We began with an antibody Fv set against a bacterial UPF0033 domain-containing protein, its heavy chain over the target's loops and its light chain along the helices. Every structure and outcome here was computed, and none of the verdicts on binding was checked by experiment.

The target sequence was: MADVKVDKSIDARGSYCPGPLMELIKSIKGAEVGSVIEVLSSDLGSAKDIPEWVAKVGHELVYNEKASDGEYWRIAVKKVK

The starting binder was: VH: EVQLQQSGAELVKPGASVKLSCTASGFTIYSNPMHWVKQRPEQGLEWIGRIVLRGPSTKYDPKFQGKATITADTSSNSAYLQLSSLTSEDTAVYYCSRNKGASSLDYWGQGTLVTVSA VL: DIQMTQSPSSLSASLGGKVTITCKASQDLYSILAWYQHKPGKGPRLLIHYASDLEPGIPSRFSGSGSGRDYSFSISNLEPEDIATYYCLQIMDSPTFGGGTKLEIK

In silico complex, binder last:
């Protein structure tokens, strides 16, 4: 795992499209610039949609990893503006 | 290649029910939510509802609660739309579509015309 | 529910010209908005996702822009094949289409 400290981790594995992305958006909206927010998602689309949204709105993708202990992704985003 | 093949046109009487099918190829419907959309003659597109098989979960526009029932079958890789208590307002083309994720409905079926006629 | 107001409801334009269609949402969509082309007898065709990102195979004369609640879609160098009805769509909440814009070419 990277050296990056995660400031908040959202478990969205019980959620379905568009829930995981919506939870990330809510958290970014309330966070200070520089915060690193992780989302855990079992939704297949999240591993593509979240990085694309992050690039569209200009935040930083820190990591996007498929978990080794189950069928889900760990996606971390840094609020940069 | 992703394709959604819909069942053929239906001519039905008021008060009856009809069940439309949408068969997917190139992906499994377990992986992506499936949506149904209605278009009345000379009208815009209206979202009916969607099914998520991984949950499982269904969601409907309140306008279609009690009118529409969405089901799916992974063994046939098909989603279904059942419409009950048909009236002339149900005469429309019905589309199925695949949810690419939070951003869009990327592949659509060719549409199924349902005509409700006395 | 998120309401989508699409303008205009119809357009008439010349070949080679440019048209612009707008969608206004009742709340911030965070650029999560798609544009569709719909021709009679066919299913809708996805043109643009995330407000401005063209789908593979879509000509660059189609474009989208906007953020927040206000989004625009344009077609430049109009061709006869562009005769269609165009819709915006949001799926953040229960999906909502704009009312549609019927494009005619003179």
């Amino acid at each position: 795992m990277a050296d990056v400290k995660v400031d908040k981790s959202i478990d969205a594995r019980g959620s379905y499209c568009p829930g995981p992305l919506m939870e990330l958006i809510k958290s970014i909206k309330g966070a200070e610039v520089g915060s690193v927010i992780e989302v855990l998602s079992s939704d297949l689309g999240s591993a593509k949609d979240i990085p694309e949204w992050v690039a569209k709105v200009g935040h930083e993708l820190v990591y996007n990893e498929k978990a080794s202990d189950g069928e889900y992704w760990r996606i971390a985003v840094k609020k940069v503006k | 290649e992703v394709q959604l093949q819909q069942s053929g046109a239906e001519l039905v009487k008021p008060g009856a029910s009809v069940k439309l099918s949408c068969t997917a190829s190139g992906f499994t419907i377990y992986s992506n939510p499936m949506h149904w959309v209605k278009q009345r003659p000379e009208q815009g597109l209206e979202w009916i509802g969607r099914i998520v098989l991984r949950g499982p979960s269904t969601k409907y526009d309140p306008k279609f609660q009690g009118k529409a029932t969405i089901t799916a079958d992974t063994s046939s890789n098909s989603a279904y739309l059942q419409l009950s208590s048909l009236t002339s307002e149900d005469t429309a083309v019905y589309y199925c579509s695949r949810n690419k994720g939070a951003s869009s409905l990327d592949y659509w079926g060719q549409g199924t015309l349902v005509t409700v006629s006395a | 529910d998120i309401q989508m107001t699409q303008s205009p409801s119809s357009l008439s334009a010349s070949l080679g010209g440019k048209v612009t269609i707008t969608c206004k949402a009742s709340q911030d969509l965070y650029s999560i908005l798609a544009w569709y082309q719909h021709k009679p007898g066919k299913g809708p065709r996805l043109l643009i996702h995330y407000a401005s990102d063209l789908e593979p195979g879509i000509p660059s004369r189609f474009s989208g822009s906007g953020s927040g609640r206000d989004y625009s879609f344009s077609i430049s160098n109009l061709e006869p094949e562009d005769i269609a009805t165009y819709y915006c769509l949001q799926i953040m909440d229960s999906p909502t289409f704009g009312g549609g814009t019927k494009l005619e070419i003179k």

I'll mark binder residues H: or L: for heavy or light chain, numbered sequentially along each chain rather than by an antibody scheme. Residues without a prefix belong to the target.

In CDR-H2, H:V52 and H:R54 rested against Y16, and H:R54 formed a salt bridge with D43. In CDR-H3, H:A102 met P18 and L21 and hydrogen-bonded through its backbone to D49, while H:K100 sat near the like charge of K48. The light chain covered L21, M22, I25 and W53 with L:Y30, L:I32, L:Y50 and L:M92, and reached K56 with L:S31, L:S52 and L:D53. A script chose the mutations, and each step was compared with the baseline, the best design up to then.

We started in CDR-L1 with Y to F at position L:30. Put simply, the binder was predicted to stick just as before. Losing the hydroxyl removed the hydrogen bond to K29, and the ring stopped leaning on W53, but it kept I25 and the backbone bond to W53. The K29 bond therefore looked dispensable. The baseline stayed as it was.

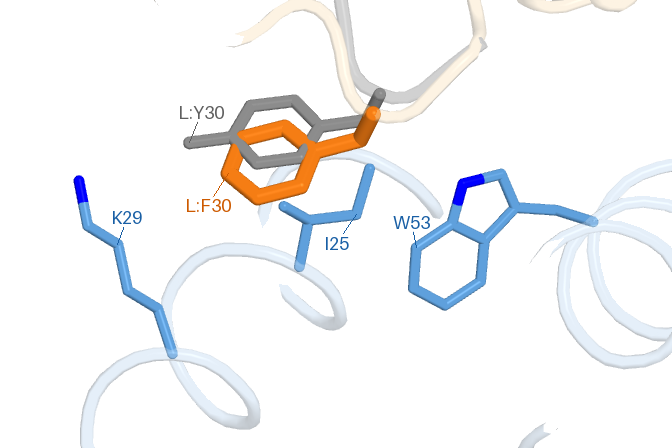
Y to F at position L:30 beside I25, K29 and W53, with the old side chain gray, the new one orange and target residues blue. Throughout, dashed lines are the polar contacts of just the one model drawn; a bond that most other predictions lack is treated as absent in the text.

Introducing S to D at position H:31 together with G to A at position H:55 left the predicted affinity about the same. Position H:31, in CDR-H1, had no lasting contact as either residue, and the new methyl at H:55 only brushed Y16. Both seemed too peripheral to matter, and neither was kept.

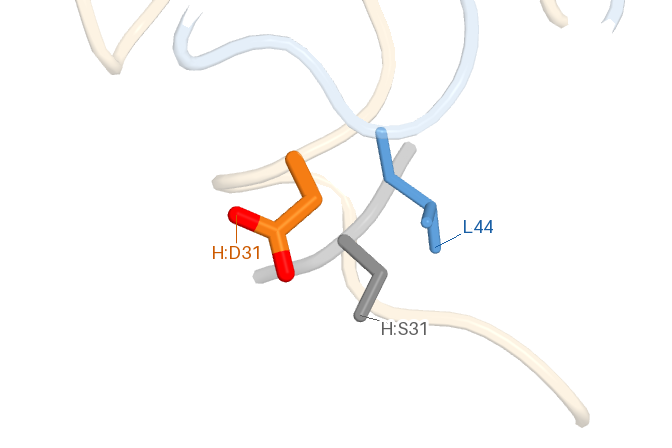
S to D at position H:31, shown with target residue L44.

Then came P to Q at position H:33, in CDR-H1: a better binder, by prediction. Proline had only grazed C17, whereas glutamine hydrogen-bonded to its backbone. A flexible side chain ending in an amide suits an exposed loop backbone, and that probably explained the gain. Elsewhere, H:S57 settled against Y16, H:A102 against D49, and L:Y50 gained a backbone hydrogen bond with K56. This became the baseline.

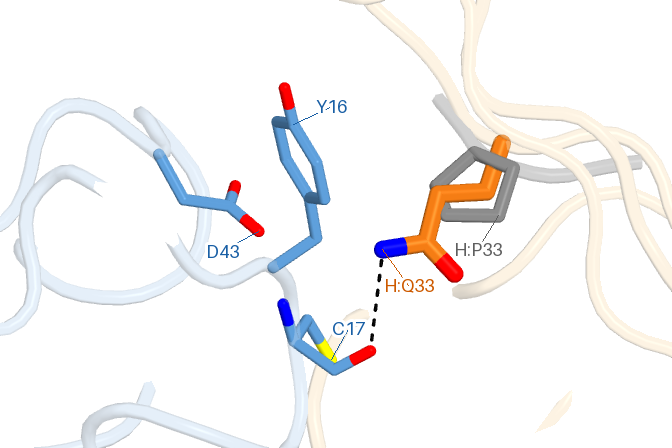
P to Q at position H:33, with Y16, C17 and D43.

Following S to P at position H:57, in CDR-H2, the binder was expected to bind more weakly. Serine had lain against Y16, and proline lost that contact. H:R54 picked up a backbone bond with Y16, but the one between L:Y50 and K56 disappeared. Proline's rigid ring may have shifted the loop, and we kept the serine.

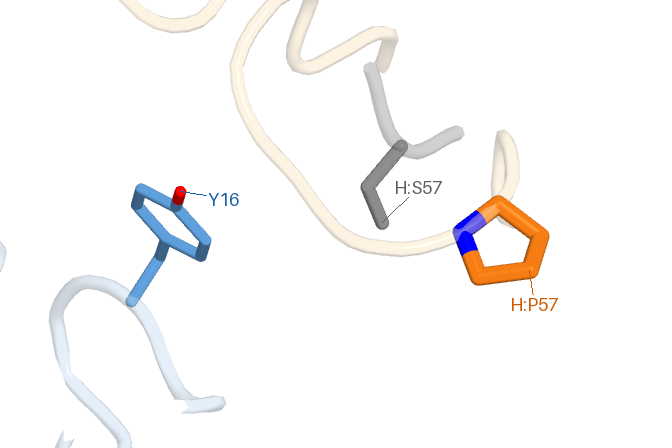
S to P at position H:57, next to Y16.

The next step paired S to V at position L:31 with M to I at position L:92, and modelled engagement of the target improved. Serine had just skimmed K56, while valine lightly met W53 and V57 as well. In CDR-L3, isoleucine held the same M22 contact as methionine, and L:Y30 now reached M22 too, although H:A102 slipped off P18 and D49. Branched, nonpolar side chains plausibly suited this greasy helical surface, but neither mutation could be credited alone. Both entered the baseline.

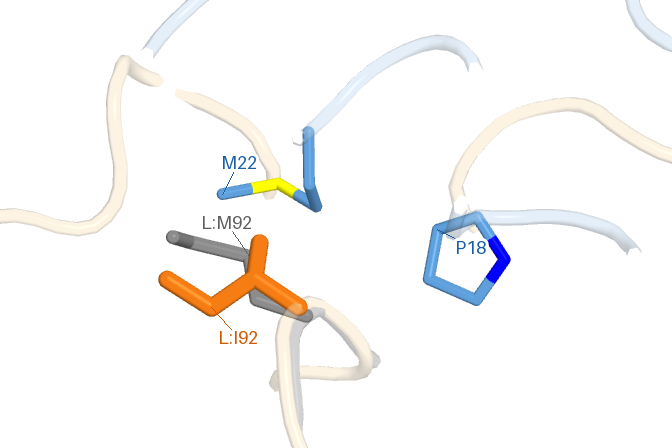
M to I at position L:92, with P18 and M22.

V to Y at position H:52, combined with Y to I at position L:30, was strongly unfavorable for predicted binding. The new tyrosine still touched Y16 and added a hydrogen bond to D43. Isoleucine retained M22, I25 and W53 but let go of K29. Since phenylalanine had shed the K29 bond harmlessly, that bond was an unlikely explanation. Crowding at H:52 or the missing ring at L:30 might have mattered, but the contacts did not settle it. We dropped both.

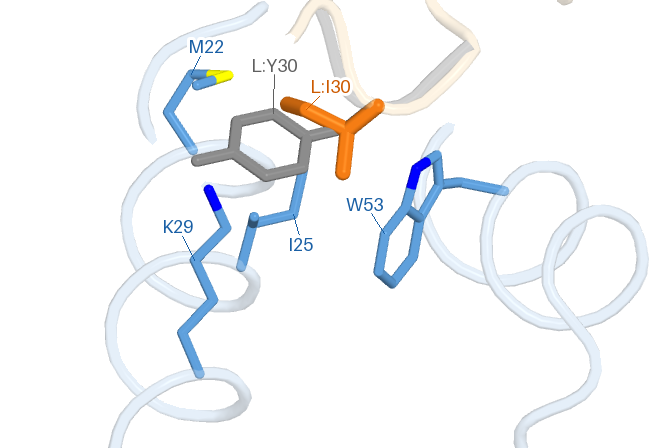
Y to I at position L:30, with M22, I25, K29 and W53.

Next were S to G at position H:104 and D to T at position L:53. Put simply, the pair made the binder stick more tightly in the model. Position H:104, in CDR-H3, stayed clear of the target. In CDR-L2, threonine traded the salt bridge with K56 for a hydrogen bond. The framework residue L:H49 now touched and hydrogen-bonded to E52, and H:A102 returned to D49. Removing a negative charge near E52 may have helped, as may a more flexible CDR-H3. Both mutations were carried forward.

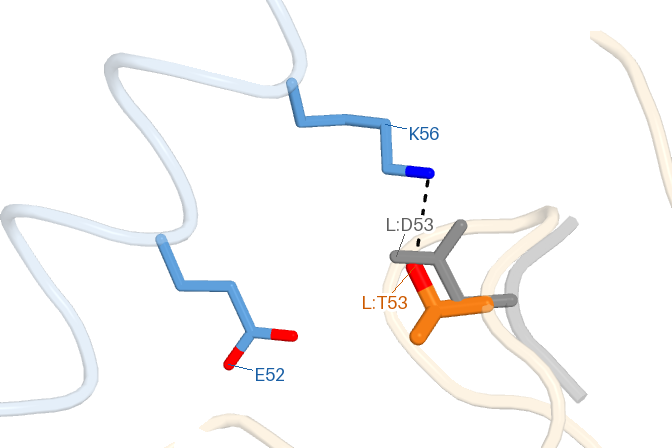
D to T at position L:53, with E52 and K56.

Introducing R to E at position H:54 with G to A at position H:55 kept the computed affinity level. By now the arginine had only glancing contacts with Y16, S42 and D43, without its original salt bridge. Glutamate still grazed Y16, and alanine rested against that ring. Even a charge reversal was tolerated, which suggested a loosely engaged loop tip. The baseline did not change.

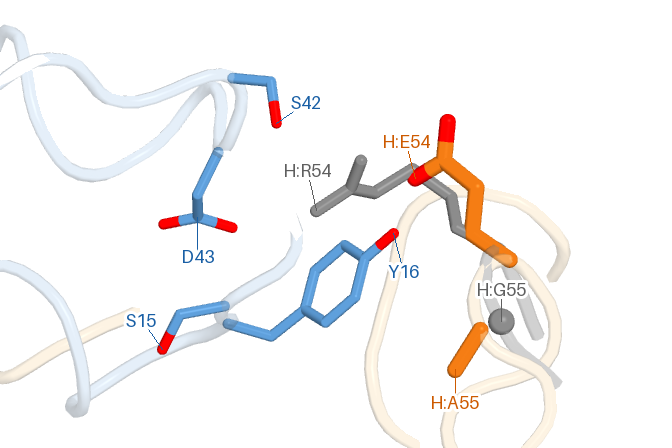
R to E at position H:54 and G to A at position H:55, with S15, Y16, S42 and D43.

Then we had S to A at position H:57 with I to D at position L:32: a far worse binder, as predicted. The complex could no longer be placed reliably, so there were no new contacts to read. The serine had only skimmed Y16, but the isoleucine, in CDR-L1, had nestled against L21 and W53. Burying a carboxylate on such a nonpolar patch is costly, making aspartate the likelier culprit, though it was not tested alone. Both were discarded.

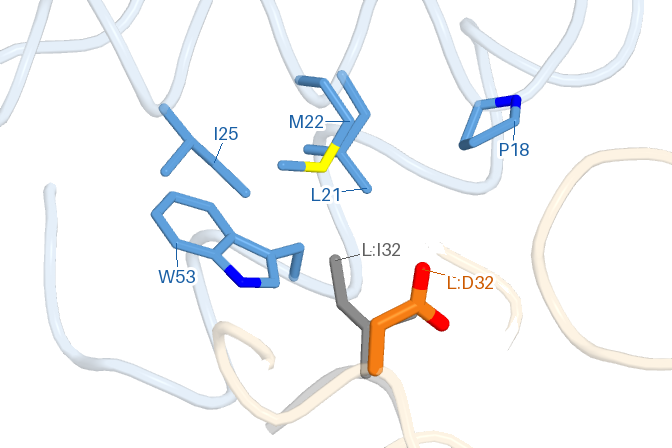
I to D at position L:32, laid onto the earlier design's pose, with P18, L21, M22, I25 and W53.

Following R to K at position H:54 and S to T at position H:103, the binder was expected to bind about as strongly as before. Lysine kept only a faint contact with Y16, and threonine in CDR-H3 brushed D49 just as serine had. These conservative swaps added no real grip, and we kept neither.

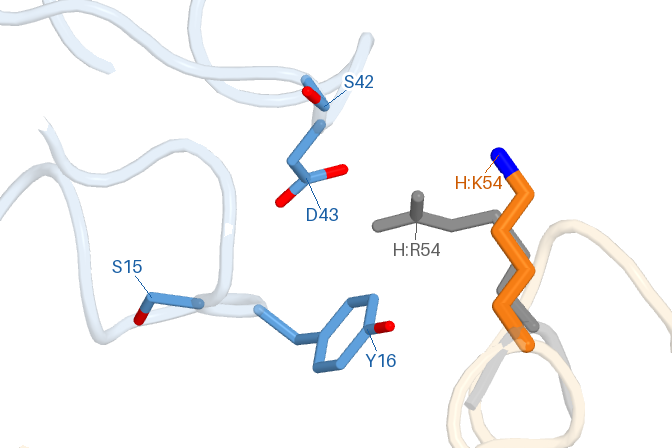
R to K at position H:54, with S15, Y16, S42 and D43.

With R to E at position H:54 on its own, modelled engagement was comparable to the baseline. The slight contacts with S42 and D43 went, and the one with Y16 remained. So the earlier pair had apparently not been hiding a penalty behind its alanine, and charge here seemed to matter little. Arginine stayed.

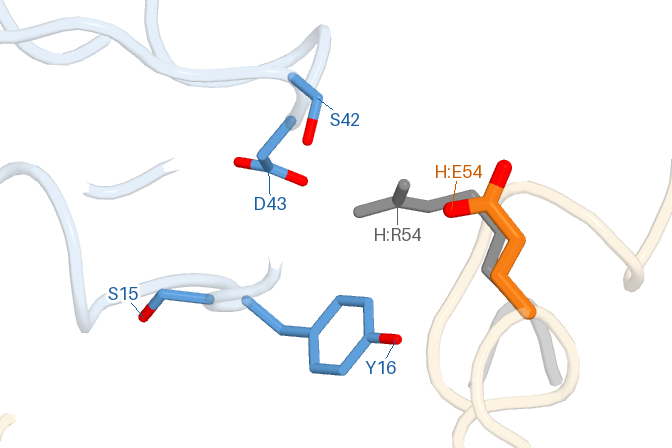
R to E at position H:54, with S15, Y16, S42 and D43.

V to I at position H:52, together with G to P at position H:55, was neutral for predicted binding. Isoleucine lay against Y16 as valine had, while proline gave up glycine's marginal contact with it. There was apparently room for one more carbon at H:52, with no evident reward, and the baseline stood.

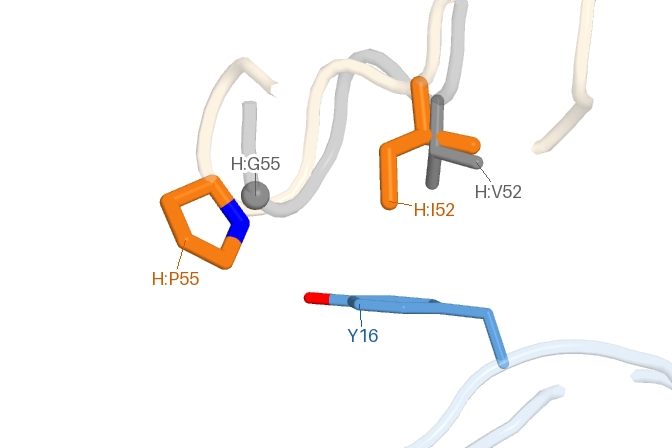
V to I at position H:52 and G to P at position H:55, beside Y16.

The next mutation was I to F at position L:32. Put simply, the binder was predicted to stick far less tightly. Phenylalanine kept L21 and W53 and even added M22 and I25. But L:Y50 lost both its hydrogen bond to the D49 backbone and its contact with W53. The larger ring probably pushed that neighbor out of place, so touching more of the target did not mean fitting it better. We kept isoleucine.

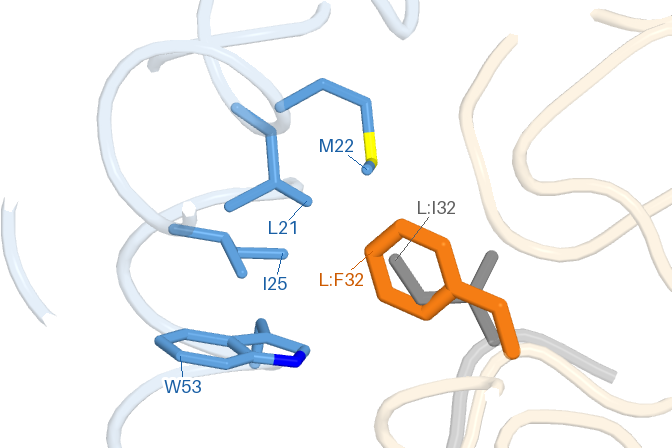
I to F at position L:32, with L21, M22, I25 and W53.

Introducing G to A at position H:101 and Y to H at position L:30 left the expected affinity about where it was. In CDR-H3, alanine grazed C17 and D49 as glycine had. Histidine lost M22 and K29 but, like phenylalanine, preserved I25 and the backbone bond to W53. A ring in that position seemed to be enough. Neither mutation was adopted.

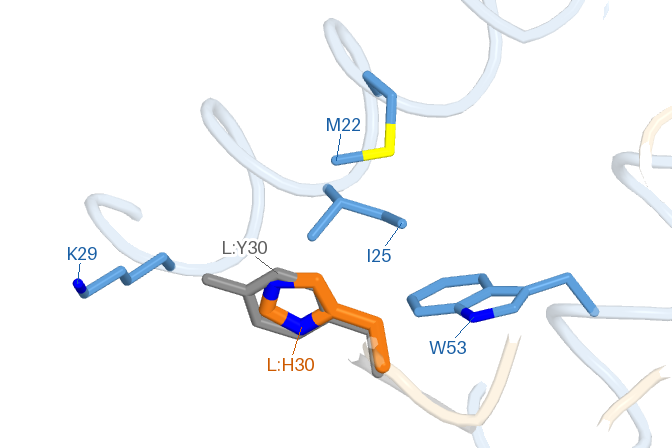
Y to H at position L:30, with M22, I25, K29 and W53.

Then came G to N at position H:101 with I to M at position L:32: a worse binder in the model. Asparagine pressed more closely against D49, while methionine kept L21 but exchanged W53 for M22. The flexible chain may have filled isoleucine's niche less snugly, though asparagine could also have strained CDR-H3. The baseline held.

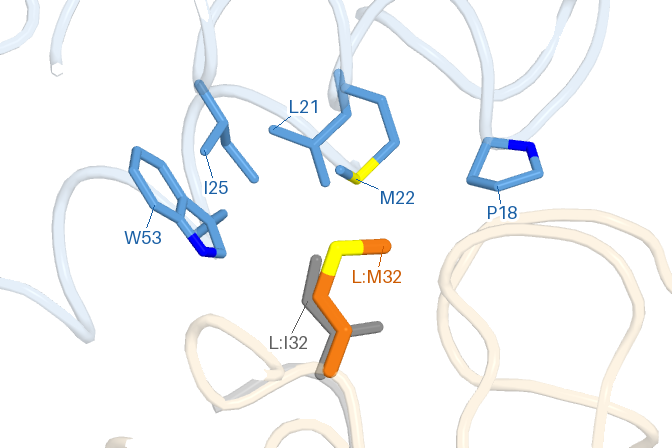
I to M at position L:32, with P18, L21, M22, I25 and W53.

Following Y to Q at position L:50 and S to W at position L:52, both in CDR-L2, predicted binding was weaker. Glutamine kept the bond to the D49 backbone and added hydrogen bonds with W53 and K56, but lost tyrosine's packing against E52 and W53. Tryptophan lay against K56 where serine had hydrogen-bonded to it. The new contacts apparently did not repay those losses, and neither mutation was kept.

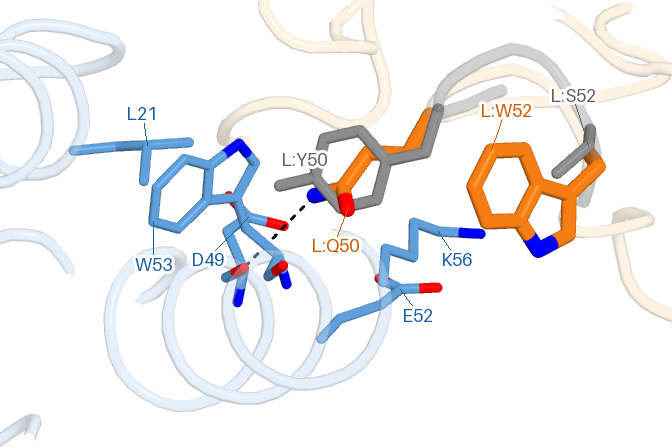
Y to Q at position L:50 and S to W at position L:52, with L21, D49, E52, W53 and K56.

With Y to M at position L:30 and Y to I at position L:50, modelled engagement was reduced. Methionine still covered M22, I25 and K29 and kept the backbone bond to W53. The hydrogen bond to K29 went, though L:D28 formed a salt bridge there. Isoleucine touched E52 and K56 but lost W53 and the D49 backbone bond. That again pointed toward L:Y50, without isolating it, and both mutations were dropped.

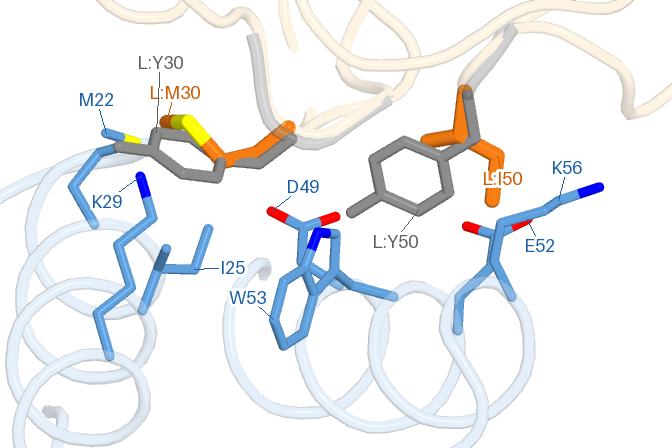
Y to M at position L:30 and Y to I at position L:50, with M22, I25, K29, D49, E52, W53 and K56.

The best design overall was thus the baseline reached at the seventh step. It carried P to Q at position H:33, S to G at position H:104, S to V at position L:31, D to T at position L:53 and M to I at position L:92. It was predicted to bind far better than the start, with a confidently modelled interface.

Its sequence was: VH: EVQLQQSGAELVKPGASVKLSCTASGFTIYSNQMHWVKQRPEQGLEWIGRIVLRGPSTKYDPKFQGKATITADTSSNSAYLQLSSLTSEDTAVYYCSRNKGASGLDYWGQGTLVTVSA VL: DIQMTQSPSSLSASLGGKVTITCKASQDLYVILAWYQHKPGKGPRLLIHYASTLEPGIPSRFSGSGSGRDYSFSISNLEPEDIATYYCLQIIDSPTFGGGTKLEIK

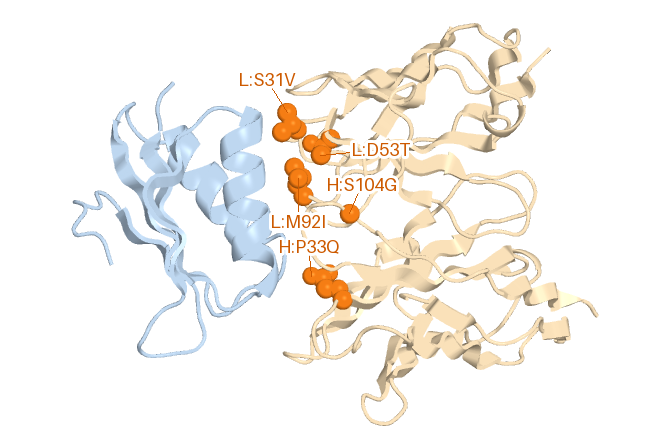
The whole final complex, with the target pale blue, the binder pale orange and the side chains that differ from the start as orange spheres.

So what did this target want? On its nonpolar helical patch, the predictions favored a close fit: isoleucine at L:32 against L21 and W53, a ring at L:30 over I25, and the branched pair L:V31 and L:I92 alongside. They favored tyrosine at L:50, lying against E52 and W53 while bonding to the D49 backbone. Around the charged rim, they favored uncharged polar partners, with L:S52 and L:T53 at K56 and L:H49 at E52. On the heavy chain, they favored glutamine at H:33 for the C17 backbone, valine or isoleucine at H:52 against Y16, and H:A102 holding its backbone bond to D49, while H:54 and H:55 were permissive.

The clearest things to avoid, by these predictions, were phenylalanine at L:32 and proline at H:57. Aspartate or methionine at L:32, tyrosine at H:52, a nonaromatic residue at L:30 and any replacement of L:Y50 were also suspect, though each fared poorly only in company with another mutation.